Designing a minibinder against the sulfur relay protein TusD

A loop glutamine, set between a helix bearing a phenylalanine and a strand bearing a valine, marked the middle of this site. The target was TusD, a DsrE family component of the bacterial TusBCD sulfurtransferase complex, and the binder was an 80-residue design with three helices. All structures and binding outcomes here were computed, not measured.

Target sequence: MHFISRILLAAAIFLGGLNAGFAANTDPLFINMTTSDAHRSTMAIGFGKSQFERGHQLTIFLNDKGVLIASAANKAQFTNQQNMLSELVKKGAVVFVCPTCIKHYGIKESDLLPGLKVSNPDLTGNALFQENTKTLSW

Starting binder sequence: SAERRENRENNQRAFNYRLELVQKKLPPELFEEVKVELERERDRLFRQFDRAPASMDVFFKTQRELIQMFRAALEAAQAQ

Computed backbone of the complex, before any changes:
Amino acid sequence: MHFISRILLAAAIFLGGLNAGFAANTDPLFINMTTSDAHRSTMAIGFGKSQFERGHQLTIFLNDKGVLIASAANKAQFTNQQNMLSELVKKGAVVFVCPTCIKHYGIKESDLLPGLKVSNPDLTGNALFQENTKTLSW
Amino acid sequence: SAERRENRENNQRAFNYRLELVQKKLPPELFEEVKVELERERDRLFRQFDRAPASMDVFFKTQRELIQMFRAALEAAQAQ
């Protein structure tokens, strides 16, 4: 087993954190999820999870019908998706919920899953317009 | 503030999760060396975070730096 230099390791960690244009791709992924369809929503969240594990920062924006997944009252219908979102939040992913959309569907903020954040243009914009952010809509 | 505390806790969870991912990919003795350096850099980033405004912009920047340092650490360790 070969010994690694502590100086080289420390330098790699410090320089890598600065993203001086030579580190492996960690570009953020922003998923706009507009559906509550069971299979499509599971695929969207699962894709995000896979890229988050690979080292991409993940934001999931629950938009339009996607906000239905965010309501604790809908747990029986969306148990799997809610568990996946809760796990991702516990691991450092960010999940936003569209406030206009929850009002439209009659969902109260007090009924949202723990750890989800009600969005506003500054919150979503700060996530979306990070350098080299990649976007997908589902 | 409550917002700063919540964001700091989220970044701590992100650090802990990625440390677990690295642990699974390295021999235990090498992992312990890598962990020491990662914790040192985390402490530096968190001091920087604590002095910055409590905003999601700062939160996203800090978490991206955490992710990038883990990627670099794993690459450096695996290159041996």

That glutamine, the target's Q57, lay under binder helix 3, along with target T26 and V94. Binder helix 1 ran past target F52 and K90 to G92, while helix 2 lay along target R6, L9 and I13. The starting design served as the current lead until a variant beat it.

The first variant was N10Q, in helix 1, where the asparagine had rested against target G92. The edit left the binder's predicted hold on the target tighter, and the variant became the current lead. The glutamine kept that contact and hydrogen-bonded to the backbone of target A93, probably because its extra methylene brought the amide within reach.

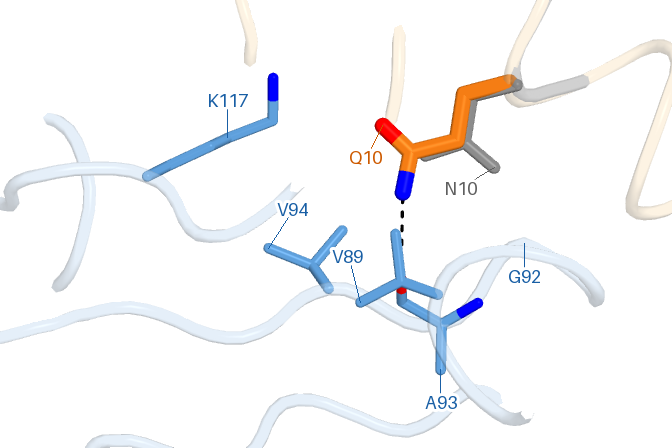
N10Q near target G92 and A93, with the old side chain gray, the new one orange and target residues blue. Here and below, any dashes link polar atoms that lie close in one sampled model; the text counts only contacts that most of the models share.

In R40Y+R64K+A72L, binder R40 had sat near the like charge of target R6, and binder A72 had grazed target A12 and G16. Binder R64 had formed a salt bridge with target D27 and touched P28 and the E131 backbone. With these edits in place, predicted binding fell sharply. The tyrosine found no steady partner, the lysine made only glancing contacts, and the leucine met target G16. The lost salt bridge may have mattered, but the edits could not be separated.

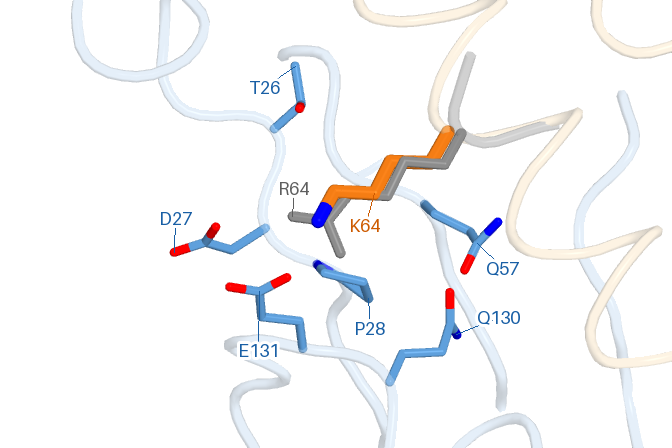
R64K with target T26, D27, P28 and E131.

R18K changed a helix 1 arginine that hydrogen-bonded to the backbone of target F52. Judged against the current lead, it conferred greatly diminished binding in the model. The lysine kept that bond, although binder R13 lost its own to the target K90 backbone. Arginine's broad guanidinium may suit the exposed carbonyls at this helix end better, but the contacts did not fully explain so large a drop.

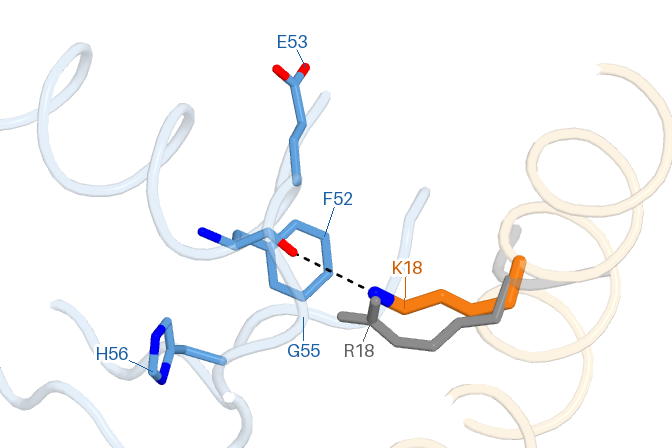
R18K with target F52, E53 and G55.

A72L was then tried alone, replacing the helix 3 alanine that skimmed target A12 and G16. It left the predicted hold looser. The leucine reached target G16 and A23, while binder helix 2 lost contacts with target I13 and F14, as in the earlier variant containing it. The added bulk may have propped the binder away from that helix.

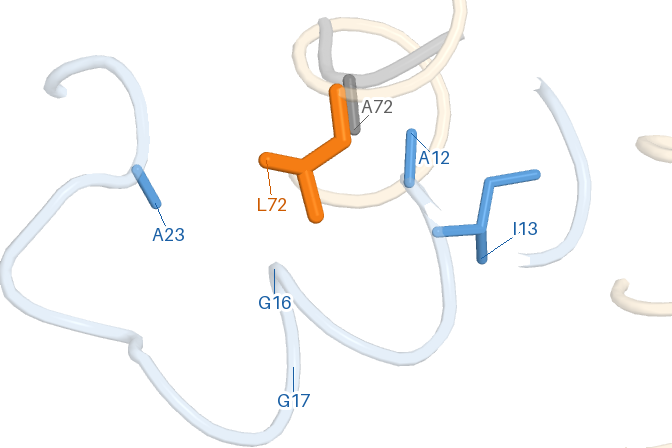
A72L with target A12, G16 and A23.

Q68N shortened a helix 3 glutamine that touched target G17 and N19 and hydrogen-bonded to T26. With it in place, predicted binding stayed about level, and the current lead was kept. The asparagine gave up target N19 but retained G17 and the bond to T26, so either amide seemed adequate.

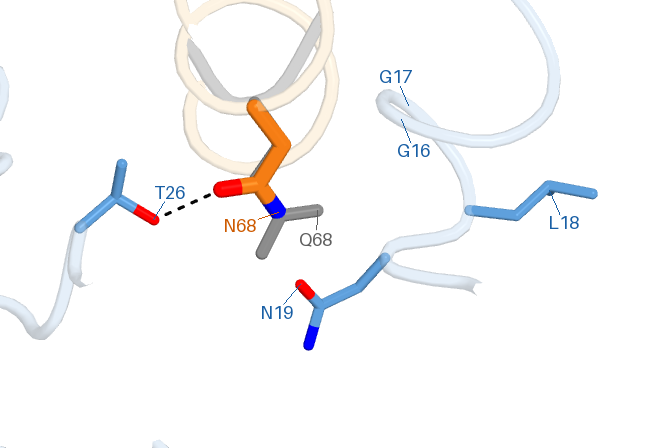
Q68N with target G17, N19 and T26.

In A14V+E41L+E65R, binder A14 had brushed target K91 and G92, binder E41 had lain on target I13 and F14, and binder E65 had just reached target G17. Against the current lead, the set conferred diminished predicted binding. The valine met target G92, the leucine kept the glutamate's partners, and the arginine had no stable contact. Helix 1 gained backbone hydrogen bonds, but helix 2 lost packing around target L9 and I13, which may have outweighed them.

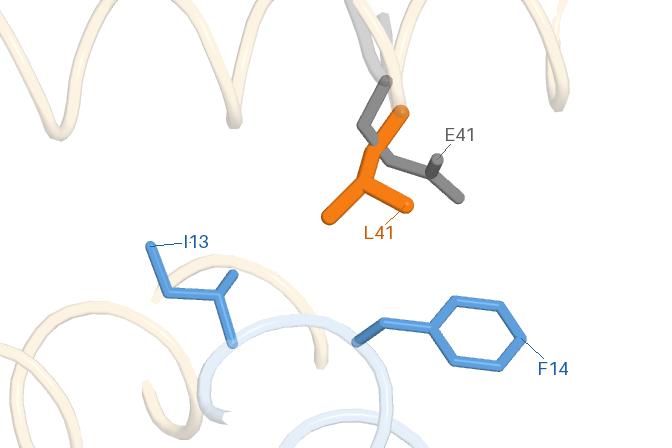
E41L with target I13 and F14.

Q63E altered a helix 3 glutamine that hydrogen-bonded to both target Q57 and the G92 backbone. It left the modelled hold looser. The glutamate kept only the bond to Q57. The likely reason was that an amide can donate a hydrogen bond to a backbone carbonyl, whereas a carboxylate cannot.

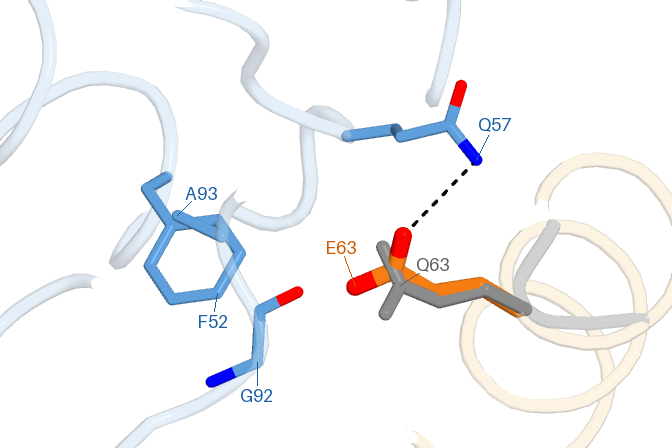
Q63E with target Q57 and G92.

R18L+R44E+E65R replaced binder residues that had, respectively, bonded to the target F52 backbone, leaned on target F14 and grazed target G17. With these edits, predicted binding fell a long way. None of the new side chains held a steady contact, and the binder shifted on the target. Leucine cannot supply the arginine's hydrogen bond, a plausible contributor that this variant did not isolate.

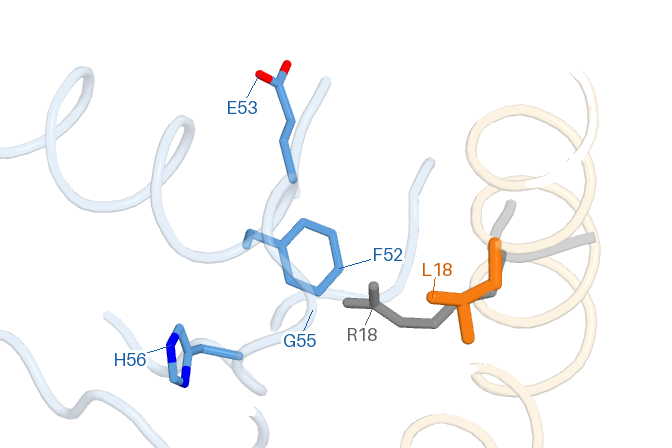
R18L with target F52, E53 and G55.

In Y17F+R18L+Q80I, binder Y17 had rested on target F52 and K91, binder R18 had bonded to the target F52 backbone, and the terminal binder Q80 had lightly touched target S5. The combination conferred much weaker predicted binding than the current lead. The phenylalanine kept the tyrosine's partners and added target E53, and the isoleucine settled against S5. The leucine again had no partner, which, together with R18K, pointed toward a need for arginine there.

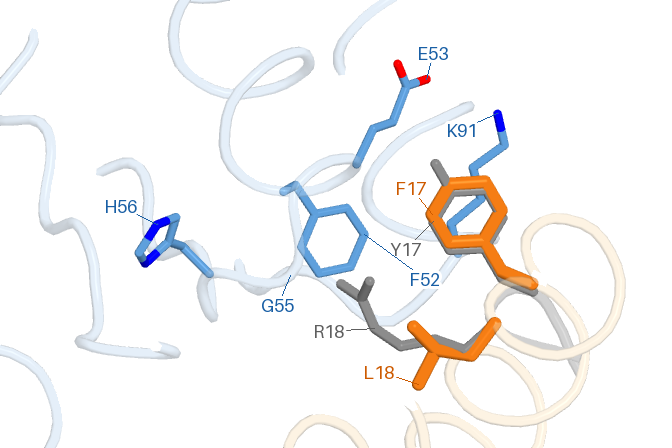
Y17F+R18L with target F52, E53 and K91.

F60W enlarged the helix 3 ring that nestled among target V94, F96, N126, A127 and Q130. It left the predicted hold far looser. The tryptophan kept the position's backbone hydrogen bond to target Q57 but lost F96 and N126, and nearby binder M56 and D57 also lost contacts. The indole was probably too large to seat in this hollow.

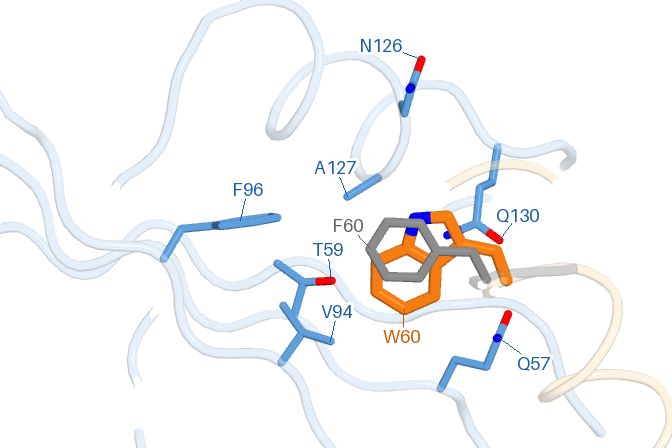
F60W with target V94, F96, N126, A127 and Q130.

In E6S+A14F+I67L, binder E6 had no steady partner in the current lead, binder A14 had brushed target K91 and G92, and binder I67 had covered target T26, G55 and Q57. With the set in place, predicted binding rose, and it became the current lead. The serine stayed free, the leucine kept the isoleucine's partners, and the phenylalanine lay against target F52 and G92. Binder R13 and R18 added bonds to the backbones of target V89 and E53. Aromatic packing against F52 may have helped, although the gain belonged to the whole set.

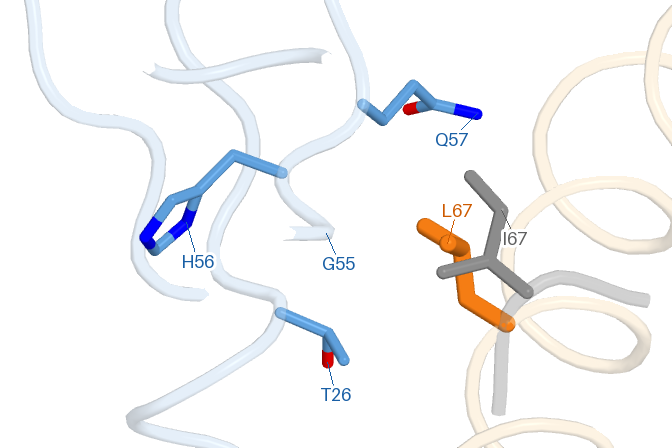
I67L with target T26, G55 and Q57.

In L38V+D57A+R64K, binder L38 had touched target I13, binder D57 had touched target N126, and binder R64 had by now come to hydrogen-bond with target Q130. Judged against the current lead, the set conferred improved predicted binding and was carried forward. The valine drew back from I13 and the alanine kept N126. The lysine bonded to both the side chain and backbone of target T26 and lay along Q57. Those bonds may have contributed, but R64K had also appeared in a much poorer variant, so lysine alone could not be credited. Helix 2 lost contact with target F14 here too, so that loss was not always decisive.

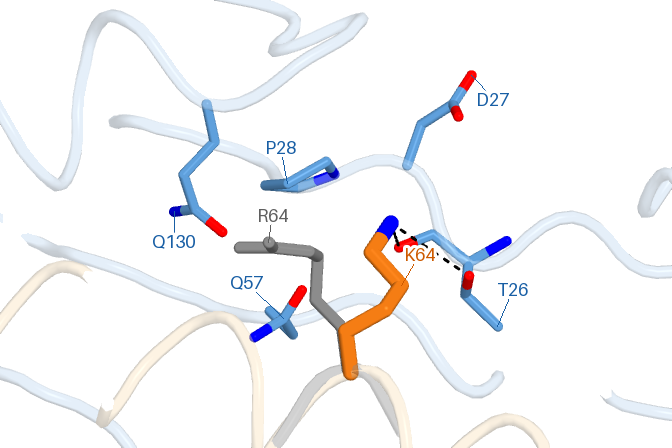
R64K with target T26, Q57 and Q130.

L67I restored isoleucine where the binder's leucine lay on target T26 and G55. It left the predicted hold looser. The isoleucine touched T26 and Q57 but not G55, and binder K64 lost its bond to the T26 backbone. Branching nearer the main chain probably fitted this loop surface less well, suggesting that leucine had contributed to the earlier gain.

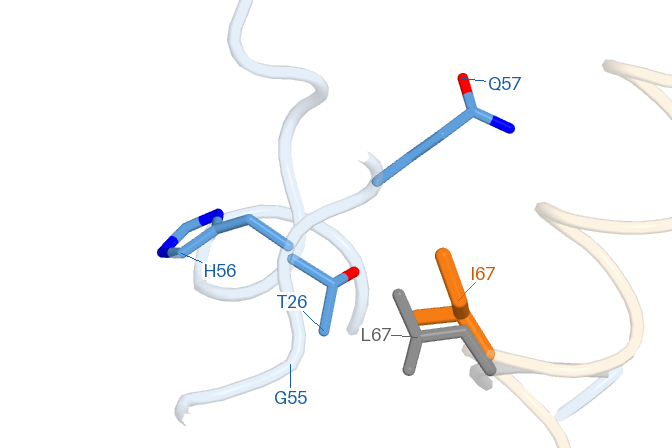
L67I with target T26, G55 and Q57.

S6L+F14P+Y17N changed binder S6, which grazed target K117, and the binder rings F14 and Y17, which both lay on target F52. With these edits, predicted binding fell steeply. The model could no longer place the binder reliably, so no new contacts could be read. Proline probably disrupted helix 1, and both rings facing F52 were gone.

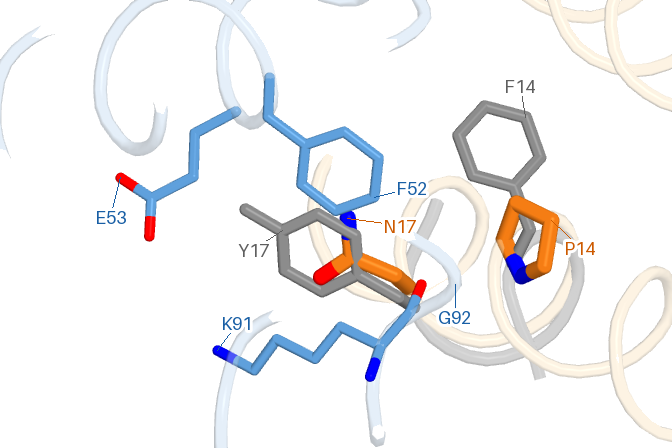
F14P+Y17N with target F52, K91 and G92.

F14Y added a hydroxyl to the binder ring that covered target F52 and G92. Against the current lead, it conferred diminished predicted binding. The tyrosine kept both partners, but binder R13 lost its bonds to the target V89 and K90 backbones. Accommodating the polar tip may have nudged helix 1.

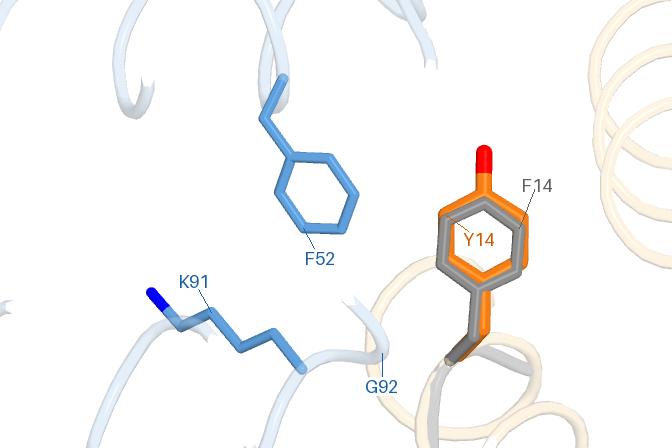
F14Y with target F52, K91 and G92.

F60T shrank the binder residue that now contacted target V94, N126, A127 and Q130. It left the predicted hold much looser. Of those partners threonine kept only Q130, though its backbone still bonded to target Q57, and binder K64 let go of target T26. Taken with F60W, this suggested a hollow that needed filling, with little room to spare.

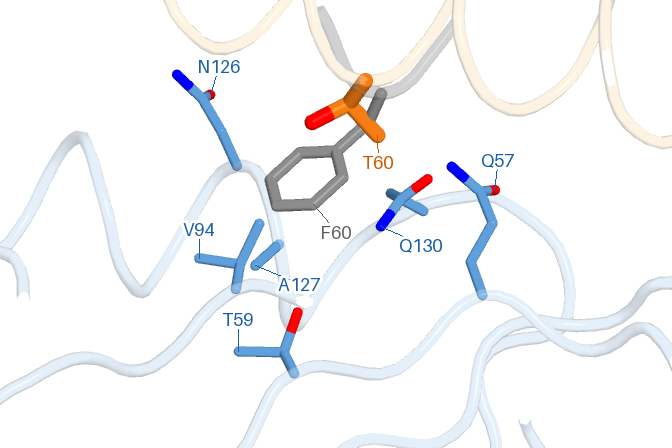
F60T with target V94, N126, A127 and Q130.

L21K placed a positive charge in helix 1, where the leucine had only skimmed target E53. With it in place, predicted binding fell. The lysine also only skimmed E53 and formed no salt bridge. The contacts did not explain the decline.

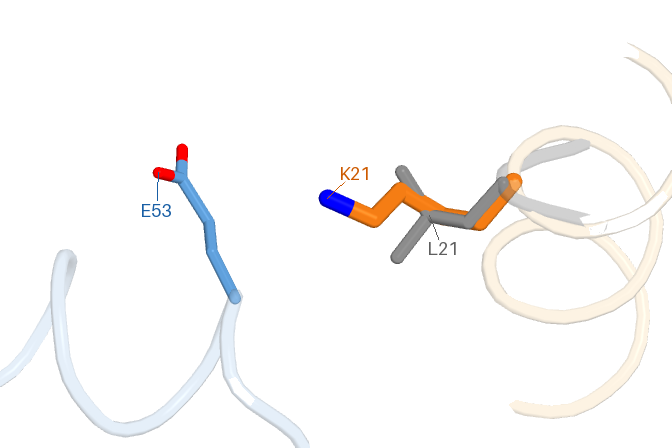
L21K with target E53.

In N7H+L67N+M69L, binder N7 had brushed target K117, binder L67 had lain on target T26 and G55, and binder M69 had rested on target I13. The set conferred far weaker predicted binding than the current lead. The asparagine kept T26 and bonded to the G55 backbone, while the histidine and the new leucine had no steady partners. Helix 2 also came off target L9. The lost nonpolar packing probably outweighed the new bond.

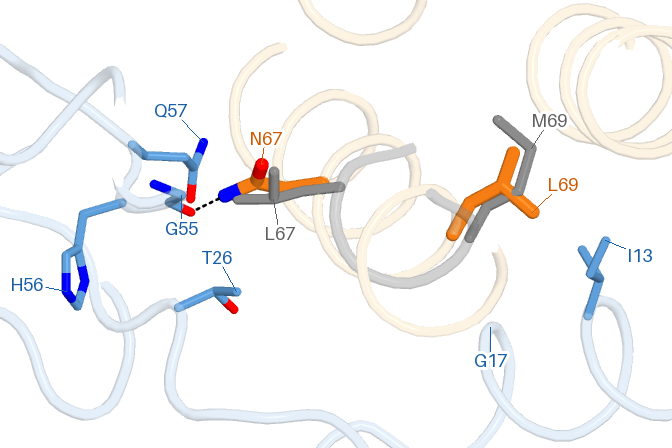
L67N+M69L with target I13, T26 and G55.

The best design overall carried E6S+N10Q+A14F+L38V+D57A+R64K+I67L. It was predicted to bind far better than the start, with a confidently modelled interface.

Final binder sequence: SAERRSNREQNQRFFNYRLELVQKKLPPELFEEVKVEVERERDRLFRQFDRAPASMAVFFKTQKELLQMFRAALEAAQAQ

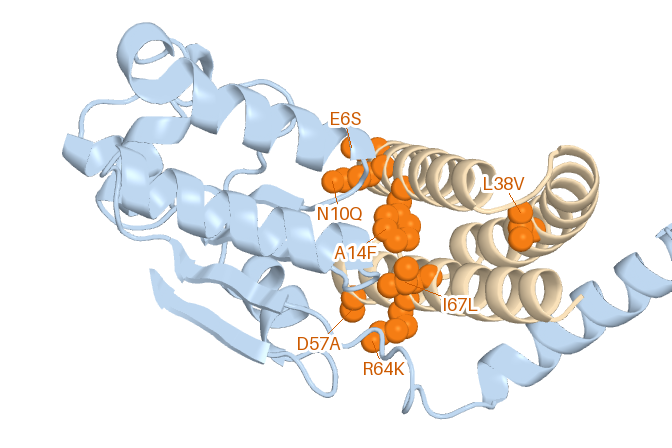
The final complex, with the target pale blue, the binder pale orange and side chains that differ from the start as orange spheres.

The predictions favored a binder that combined closely fitted nonpolar side chains with hydrogen bonds to the target's exposed backbone. On binder helix 3, they favored phenylalanine at 60 in the hollow by target V94 and A127, glutamine at 63 bridging target Q57 and G92, and leucine at 67 over target T26 and G55. Either amide served at 68, and lysine at 64 was supported only in combination. On binder helix 1, they favored glutamine at 10 reaching target A93, phenylalanine at 14 against target F52, and arginine at 18 bonding to the target F52 and E53 backbones. Binder R13, Y17 and M69, and the helix 2 contacts with target R6, L9 and I13, persisted but were not tested singly.

The predictions disfavored tryptophan or threonine at binder position 60, glutamate at 63, isoleucine at 67, tyrosine at 14, lysine at 18 or 21, and leucine at 72. Leucine at 18 and proline at 14 appeared only in combinations, all of them predicted to bind far more weakly.